# Fitting a nanobody to an acidic ferredoxin surface

How does a binder grip a surface where charged and greasy side chains sit side by side? Glutamates are costly to pull out of water unless they gain a polar partner, while valines, leucines and isoleucines favor close nonpolar contact. The target here mixes both along its strands and loops. It is the ferredoxin component of a naphthalene 1,2-dioxygenase/salicylate 5-hydroxylase system from Planctomycetota.

Target sequence: MGEWVEVATVGECPPGTLLEAVVGESIVVVANVDGEFYALDGICAHQGGPLASGDLAGCTLTCPWHGWQYDIRTGRQLLSESICQTVYRARESGGTIQIEIPAPS

Starting nanobody (VHH): QVQLVESGGGLVQAGGSLRLSCAASGRTSSIYVMGWFRQAPGKEREFVAAIYWRRDFAYYADSVKGRFTISRDNAKNTVYLQMNSLKPEDTAVYYCAASELRAIVLRPERWDYWGQGTQVTVSS

Computed backbone of the complex, before any changes:
Amino acid sequence: MGEWVEVATVGECPPGTLLEAVVGESIVVVANVDGEFYALDGICAHQGGPLASGDLAGCTLTCPWHGWQYDIRTGRQLLSESICQTVYRARESGGTIQIEIPAPS
Amino acid sequence: QVQLVESGGGLVQAGGSLRLSCAASGRTSSIYVMGWFRQAPGKEREFVAAIYWRRDFAYYADSVKGRFTISRDNAKNTVYLQMNSLKPEDTAVYYCAASELRAIVLRPERWDYWGQGTQVTVSS
Repeated sequence: MGEWVEVATVGECPPGTLLEAVVGESIVVVANVDGEFYALDGICAHQGGPLASGDLAGCTLTCPWHGWQYDIRTGRQLLSESICQTVYRARESGGTIQIEIPAPS
Repeated sequence: QVQLVESGGGLVQAGGSLRLSCAASGRTSSIYVMGWFRQAPGKEREFVAAIYWRRDFAYYADSVKGRFTISRDNAKNTVYLQMNSLKPEDTAVYYCAASELRAIVLRPERWDYWGQGTQVTVSS
């Protein structure tokens, strides 16, 4: 069972927006899609572009460097069968956004 | 309950170096993260670098990566920012900050404690 870490209040990430947090040693992009929160590895698989500085349109996250696109819900790159960003569990609890970090092993 | 005191700011020529210090005092056992923000005139306060107090991991803004290094000395409750290869664009008031959150958050609103700031001026 992982550890849940608070990264923001709900008001700090309005619908349609992204934020960046570092939880443990993981760089994470958090997205609010119509009131639901999602979290992915924040470092684009292509050449390490910062996904939190990208564009969110619906569930499509576009990397700001070379325009690679990911489904925010699954982390899957939209044009690849094999490229997928790591997905982190995100939740709202008590007015805060929390990200689950896997237990250290 | 936590006081942060910065030192080490000043005037330096482009290409030069400065080392900032931030000493924490008071109820410091609650601090998880310490870091640096900066604010240039007419701009918003922006994240520079942060380090976990009890883990050897640091995170940097892209604009300073490779030029700045954050470090800590737990025995002295102090963090340092070594700033090398300074550019006129680095001119700002630099603020030390501390957070009780167990994450590094780049937005200043989530940081619990702040120093008064120290001016860094880089002349061309």

Residues are numbered sequentially along each chain, without an antibody numbering scheme. The nanobody meets the target through its CDR2 and CDR3 loops, and every swap is in the nanobody. All structures and outcomes here come from computer prediction, and none has been measured in the lab.

## Trial 1: Y52F+F57Y+A103H+R107G

In CDR2, Y52 hydrogen-bonds to the backbone of target V22 and G24, and F57 rests against target V22 and E25. In CDR3, A103 touches target V23, and R107 hydrogen-bonds to the backbone of target E12. What happens when all four change?

Result: Predicted binding is much weaker, and the nanobody has no reliable placement on the target. Losing the Y52 hydroxyl, losing the R107 side chain or crowding position 103 could each be responsible.

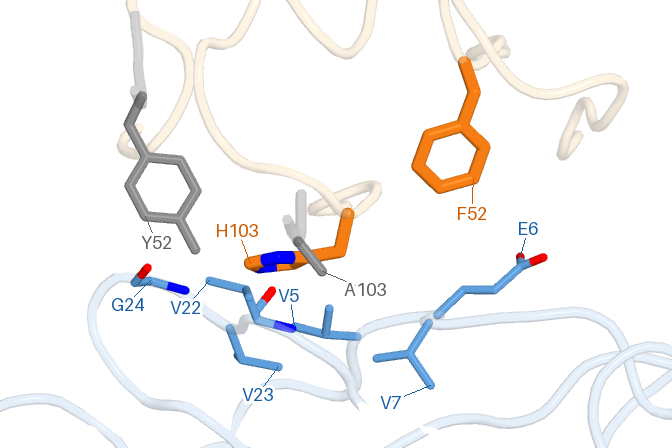
A103H and Y52F near target V7, V22, V23 and G24, with old side chains in gray, new ones in orange and target residues in blue. Here and below, any dashes link polar atoms that lie close in one sampled model; the discussion ignores those that don't recur across predictions.

## Trial 2: F57Y

What does adding a hydroxyl to F57, the ring beside target V22 and E25, do on its own?

Result: Predicted binding is about the same, so the starting design stays. Y57 keeps both neighbors, suggesting that the shared ring does the work. Elsewhere, binder R55 loses contact with target E25, and binder E109 no longer sits near the like charge of target E12.

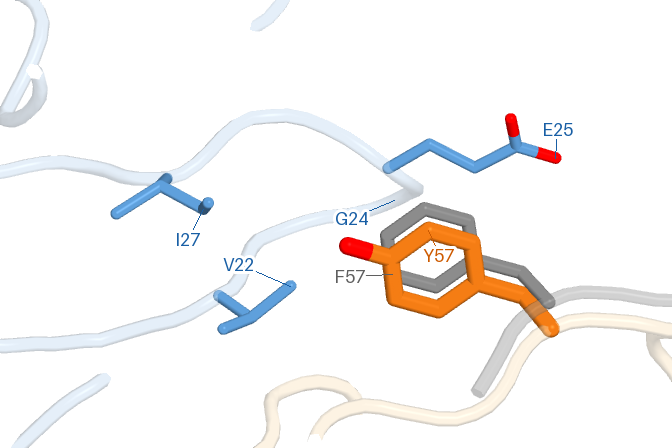
F57Y beside target V22, G24, E25 and I27.

## Trial 3: L101D

L101 in CDR3 lies against target E6. How does an aspartate fare next to that glutamate?

Result: There is little change in predicted binding, and the swap is not kept. D101 makes no lasting contact, and binder E109 and R110 both ease away from target E12. The leucine's contact appears to contribute little.

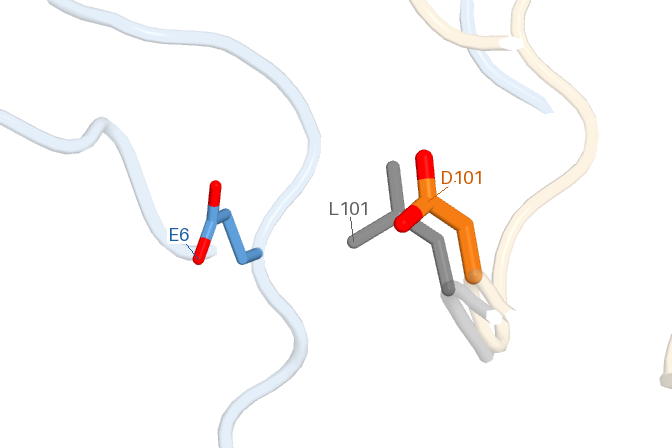
L101D near target E6.

## Trial 4: L106Y

L106 in CDR3 only grazes target E20. What does a larger, aromatic side chain do here?

Result: The swap makes predicted binding far weaker, with no dependable bound arrangement. The ring may be too bulky for this part of the loop, though the leucine's faint contact cannot explain so large a loss.

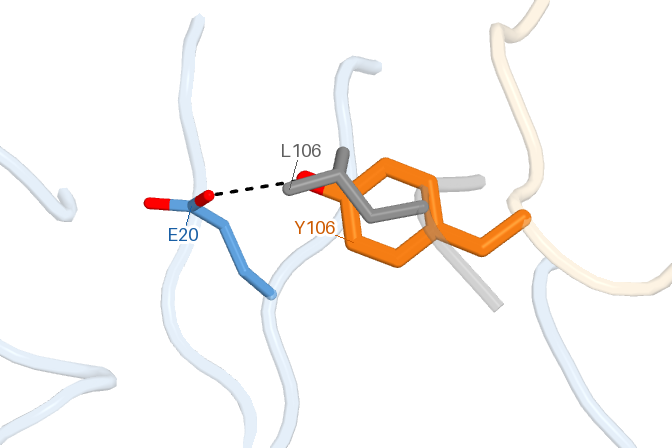
L106Y near target E20.

## Trial 5: Y59F+L101S+L106N+R110K

Y59 in CDR2 hydrogen-bonds to target E20 and touches V22 and I27. In CDR3, L101 meets target E6, L106 brushes E20, and R110 forms a salt bridge with E6 while leaning on E12. What is the combined effect of replacing them?

Result: Predicted binding is again much weaker, and the complex is too uncertain to describe. Phenylalanine cannot make the hydrogen bond to E20, a plausible cost, but the other swaps may share the blame.

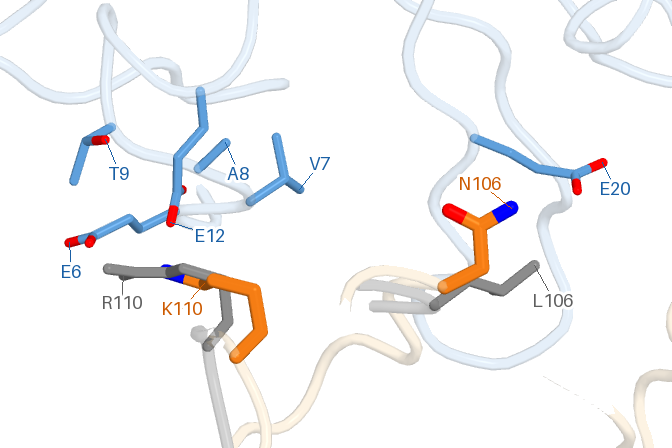
R110K and L106N near target E6, E12 and E20.

## Trial 6: A103V

A103 sets its methyl group against target V23. How does a branched side chain compare?

Result: Predicted binding is weaker, and the nanobody's position becomes uncertain. Next door, binder I104 makes a backbone-to-backbone hydrogen bond with target V22. That close approach probably leaves little room at 103, which would also fit the histidine variant in trial 1.

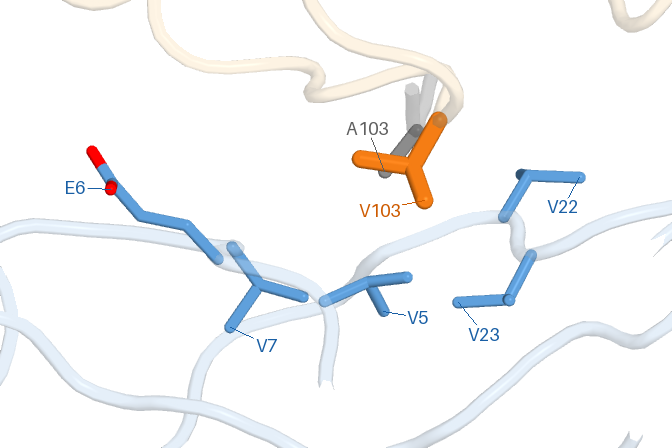
A103V near target V5, V7, V22 and V23.

## Trial 7: L106P

What if L106, with its glancing contact to target E20, becomes a proline?

Result: Predicted binding is stronger, and this becomes the best design so far. P106 sits against E20, and binder R107 gains a contact with target L19. Proline is compact and restricts the backbone, so it may hold CDR3 in a shape that suits this strand. The tyrosine and asparagine tried earlier offer no such restraint.

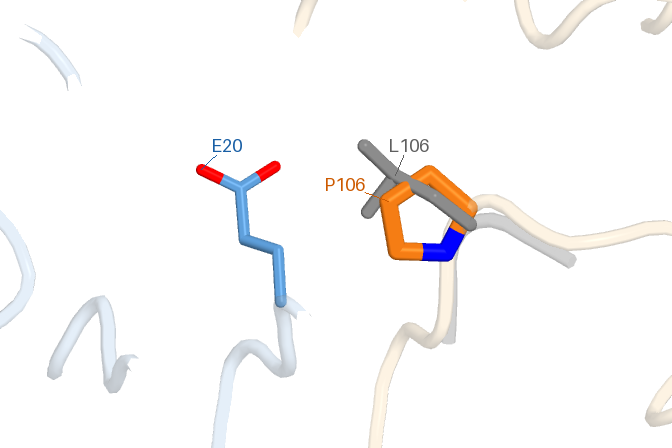
L106P beside target E20.

## Trial 8: F57Y

With P106 in place, F57 still touches target V22 and E25. How does tyrosine behave in this setting?

Result: Predicted binding holds level, and the best design so far keeps F57. Y57 meets the same residues, so the hydroxyl again seems tolerated without adding anything.

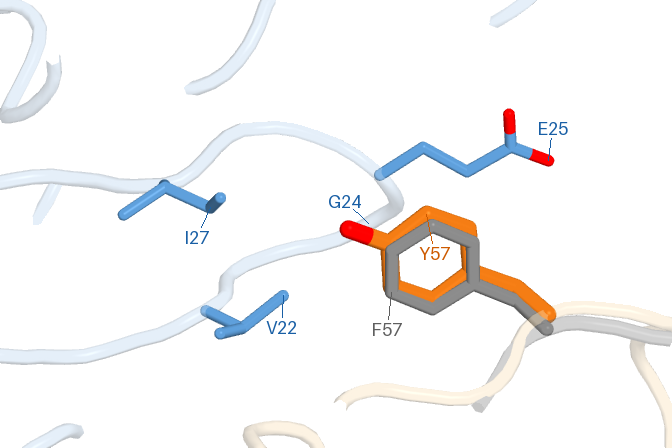
F57Y alongside target V22, G24, E25 and I27.

## Trial 9: F57W

What happens when the ring of F57, next to target V22 and E25, grows into tryptophan's double ring?

Result: Far weaker binding is predicted. W57 touches G24 and E25 but loses V22, and binder L101 parts from target E6. The likely reading is that the single ring of phenylalanine or tyrosine fits against V22, while the larger indole has to sit elsewhere.

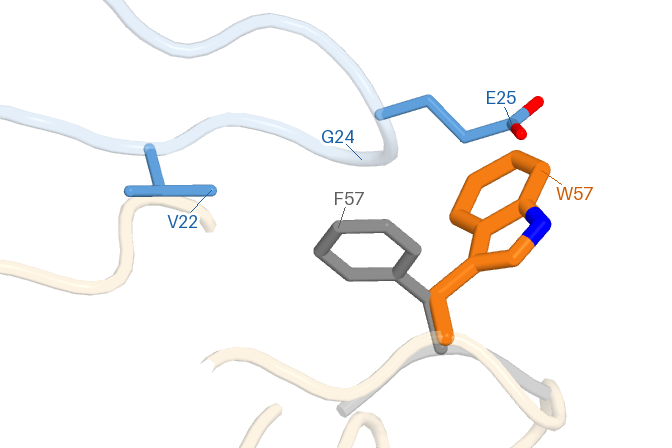
F57W near target V22, G24 and E25.

## Trial 10: Y52S

Y52 lies against target G24 and hydrogen-bonds to the backbone there and at V22. How does serine, a hydroxyl on a short side chain, compare?

Result: Predicted binding becomes much weaker, and no trustworthy complex emerges. Serine probably cannot reach the backbone groups that tyrosine does, and it has no ring to cover G24.

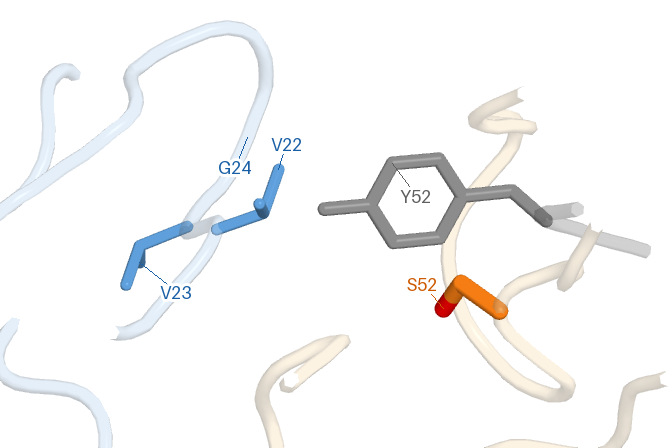
Y52S near target V22, V23 and G24.

## Trial 11: Y52I

What if Y52, with its ring on target G24 and its hydrogen bonds to the V22 and G24 backbone, gives way to nonpolar isoleucine?

Result: This too leaves predicted binding far weaker. I52 only skims G24, and the hydrogen bonds are gone. Neither a short hydroxyl nor greasy bulk seems enough, suggesting that the position needs tyrosine's reach and polar tip together.

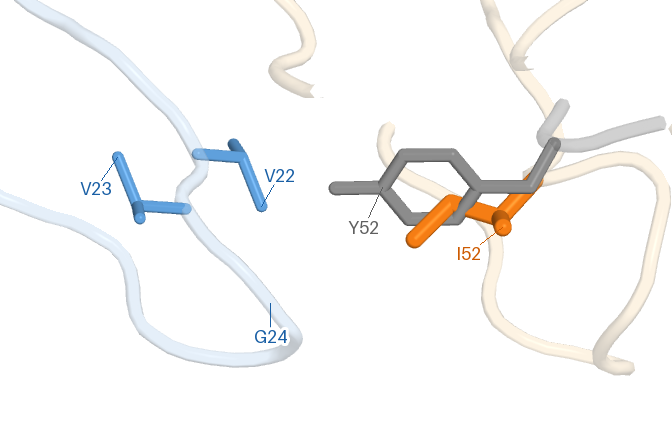
Y52I near target V22, V23 and G24.

## Trial 12: Y52S+R55K+L101G+V105T

Y52 holds the target backbone at V22 and G24, and its CDR2 neighbor R55 now forms a salt bridge with target E25. In CDR3, L101 touches target E6 and V105 touches V7. What do smaller or more polar replacements do?

Result: Much weaker binding is predicted, without a settled position for the nanobody. Y52S alone causes a large loss, so this trial says little about the other swaps.

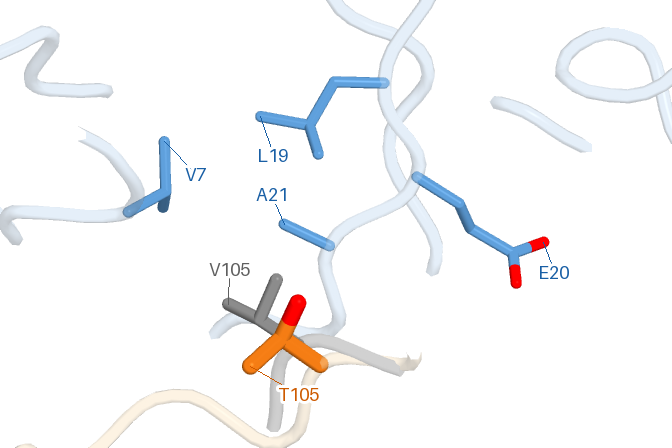
V105T near target V7, L19, E20 and A21, with the variant laid onto the earlier design's pose.

## Trial 13: Y59R

Y59 hydrogen-bonds to target E20 and lies across E20, V22 and I27. How does a positive charge fare beside that glutamate?

Result: Predicted binding turns far weaker, and the docking is unreliable. Arginine could in principle pair with E20, but it is probably a poor substitute for a rigid ring over V22 and I27. Tyrosine serves both the polar and the greasy parts of this patch.

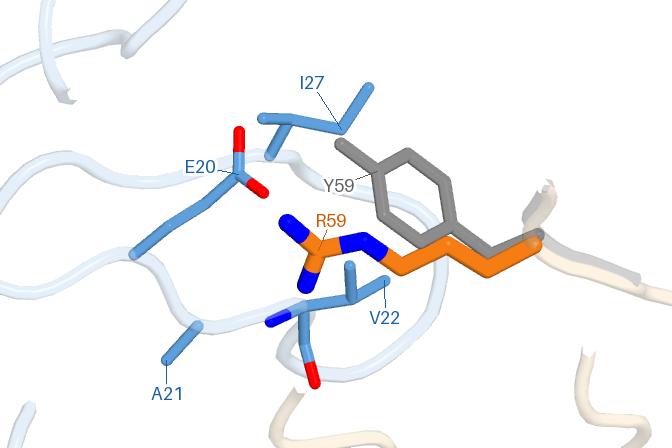
Y59R near target E20, V22 and I27, with the variant overlaid on the earlier design's pose.

## Trial 14: Y32N+F57Y+E100R+R102K

Neither Y32 in CDR1 nor E100 in CDR3 makes lasting contact with the target. F57 rests on target V22 and E25, and R102 in CDR3 forms a salt bridge with target E3. What do these swaps do together?

Result: Predicted binding is stronger, and all four swaps carry forward into the best design so far. N32 and R100 also stay clear of the target, Y57 keeps the old ring's contacts, and K102 only brushes E3 and V5, giving up the salt bridge.

These contacts do not explain the gain. E100R makes the nanobody more positive, which may suit an acidic target, or the swaps may alter loop shape. F57Y changes little alone, and none of the others is tested separately.

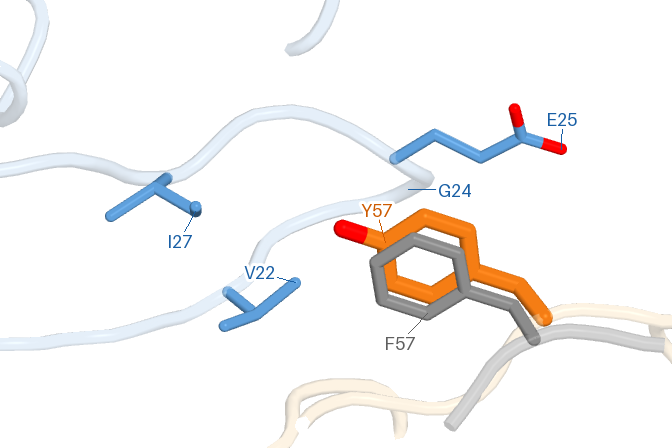
F57Y next to target V22, G24, E25 and I27.

## Trial 15: W111Y

W111 in CDR3 has no consistent contact with the target. What does a smaller aromatic residue do there?

Result: Predicted binding is essentially unchanged, so W111 stays. Y111 also sits apart from the target. Binder R107 trades its hydrogen bonds to the backbone of target E12 and L18 for ones to the backbone of V7 and E20, plus a salt bridge with E12. The two arrangements appear about equally useful.

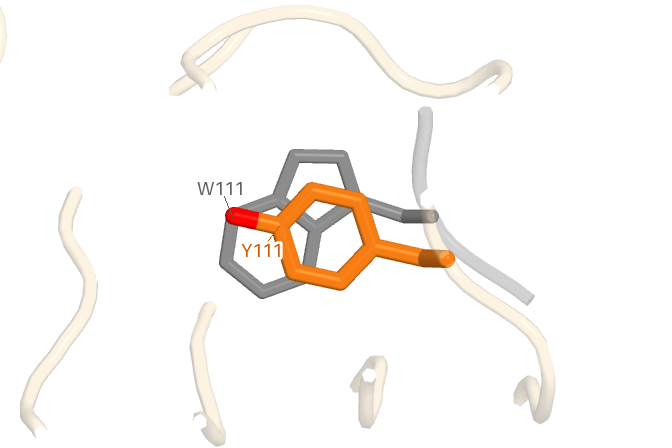
W111Y, with no target residue close enough to be drawn.

## Trial 16: Y59N+I104Y+R107N+R110F

Y59 spans target E20, V22 and I27, and I104 touches target V22 and pairs with its backbone. R107 hydrogen-bonds to the backbone of target E12 and L18 and lies against L19. R110 now touches target A8 and forms a salt bridge with E12. What follows from changing all four?

Result: Predicted binding is far weaker, and the nanobody cannot be placed with any certainty. The swaps remove the ring at 59, add bulk at 104 and strip positive charge from the E12 region. Any of these could matter.

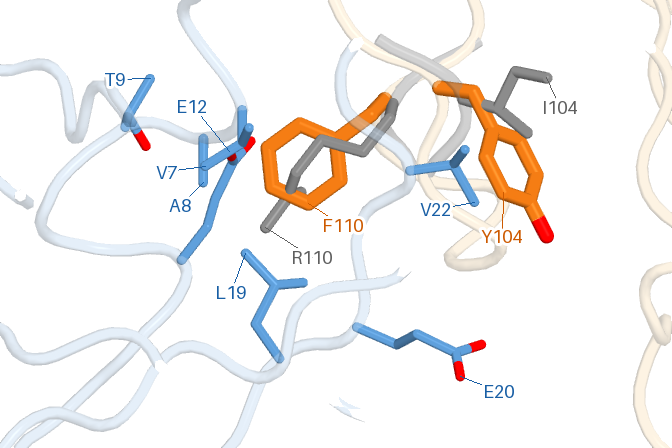
R110F and I104Y near target A8, E12, L19 and V22, with the variant superimposed on the earlier design's pose.

## The overall best design

The best design comes from trial 14 and carries Y32N+F57Y+E100R+R102K+L106P. Its predicted binding is far stronger than that of the starting design, though the modelled interface is only moderately confident.

Final sequence: QVQLVESGGGLVQAGGSLRLSCAASGRTSSINVMGWFRQAPGKEREFVAAIYWRRDYAYYADSVKGRFTISRDNAKNTVYLQMNSLKPEDTAVYYCAASRLKAIVPRPERWDYWGQGTQVTVSS

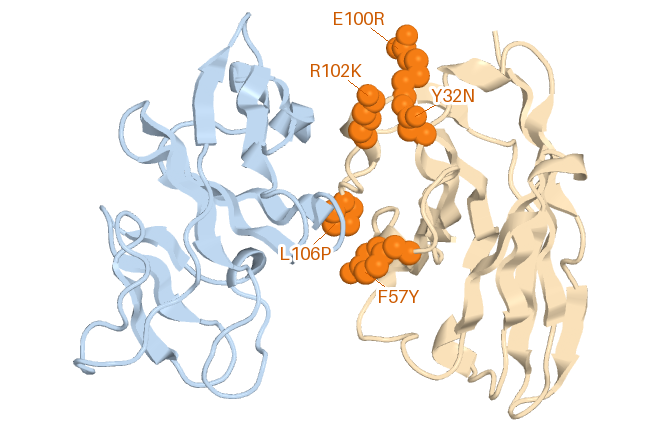
The final complex, with the target in pale blue, the binder in pale orange and side chains that differ from the start as orange spheres.

## What this target wants from a binder

The predictions favor an aromatic CDR2 gathered around target V22. Binder position 52 wants tyrosine to reach the backbone of V22 and G24, and 59 wants tyrosine to hydrogen-bond to E20 while covering V22 and I27. Position 57 accepts phenylalanine or tyrosine.

In CDR3, they favor a small alanine at 103 and proline at 106, flanking I104 and V105, which meet target V22 and V7. Arginines at 55, 107 and 110 supply polar contacts around target E25 and E12, although none of these, nor I104 or V105, is tested alone. Positions 101 and 111 look more forgiving, and extra positive charge may help but is unproven.

The swaps that the predictions argue against are replacing tyrosine at 52 or 59 and adding bulk with tryptophan at 57, valine at 103 or tyrosine at 106. Even on this acidic surface, a positive charge is not predicted to make up for a well-fitted ring.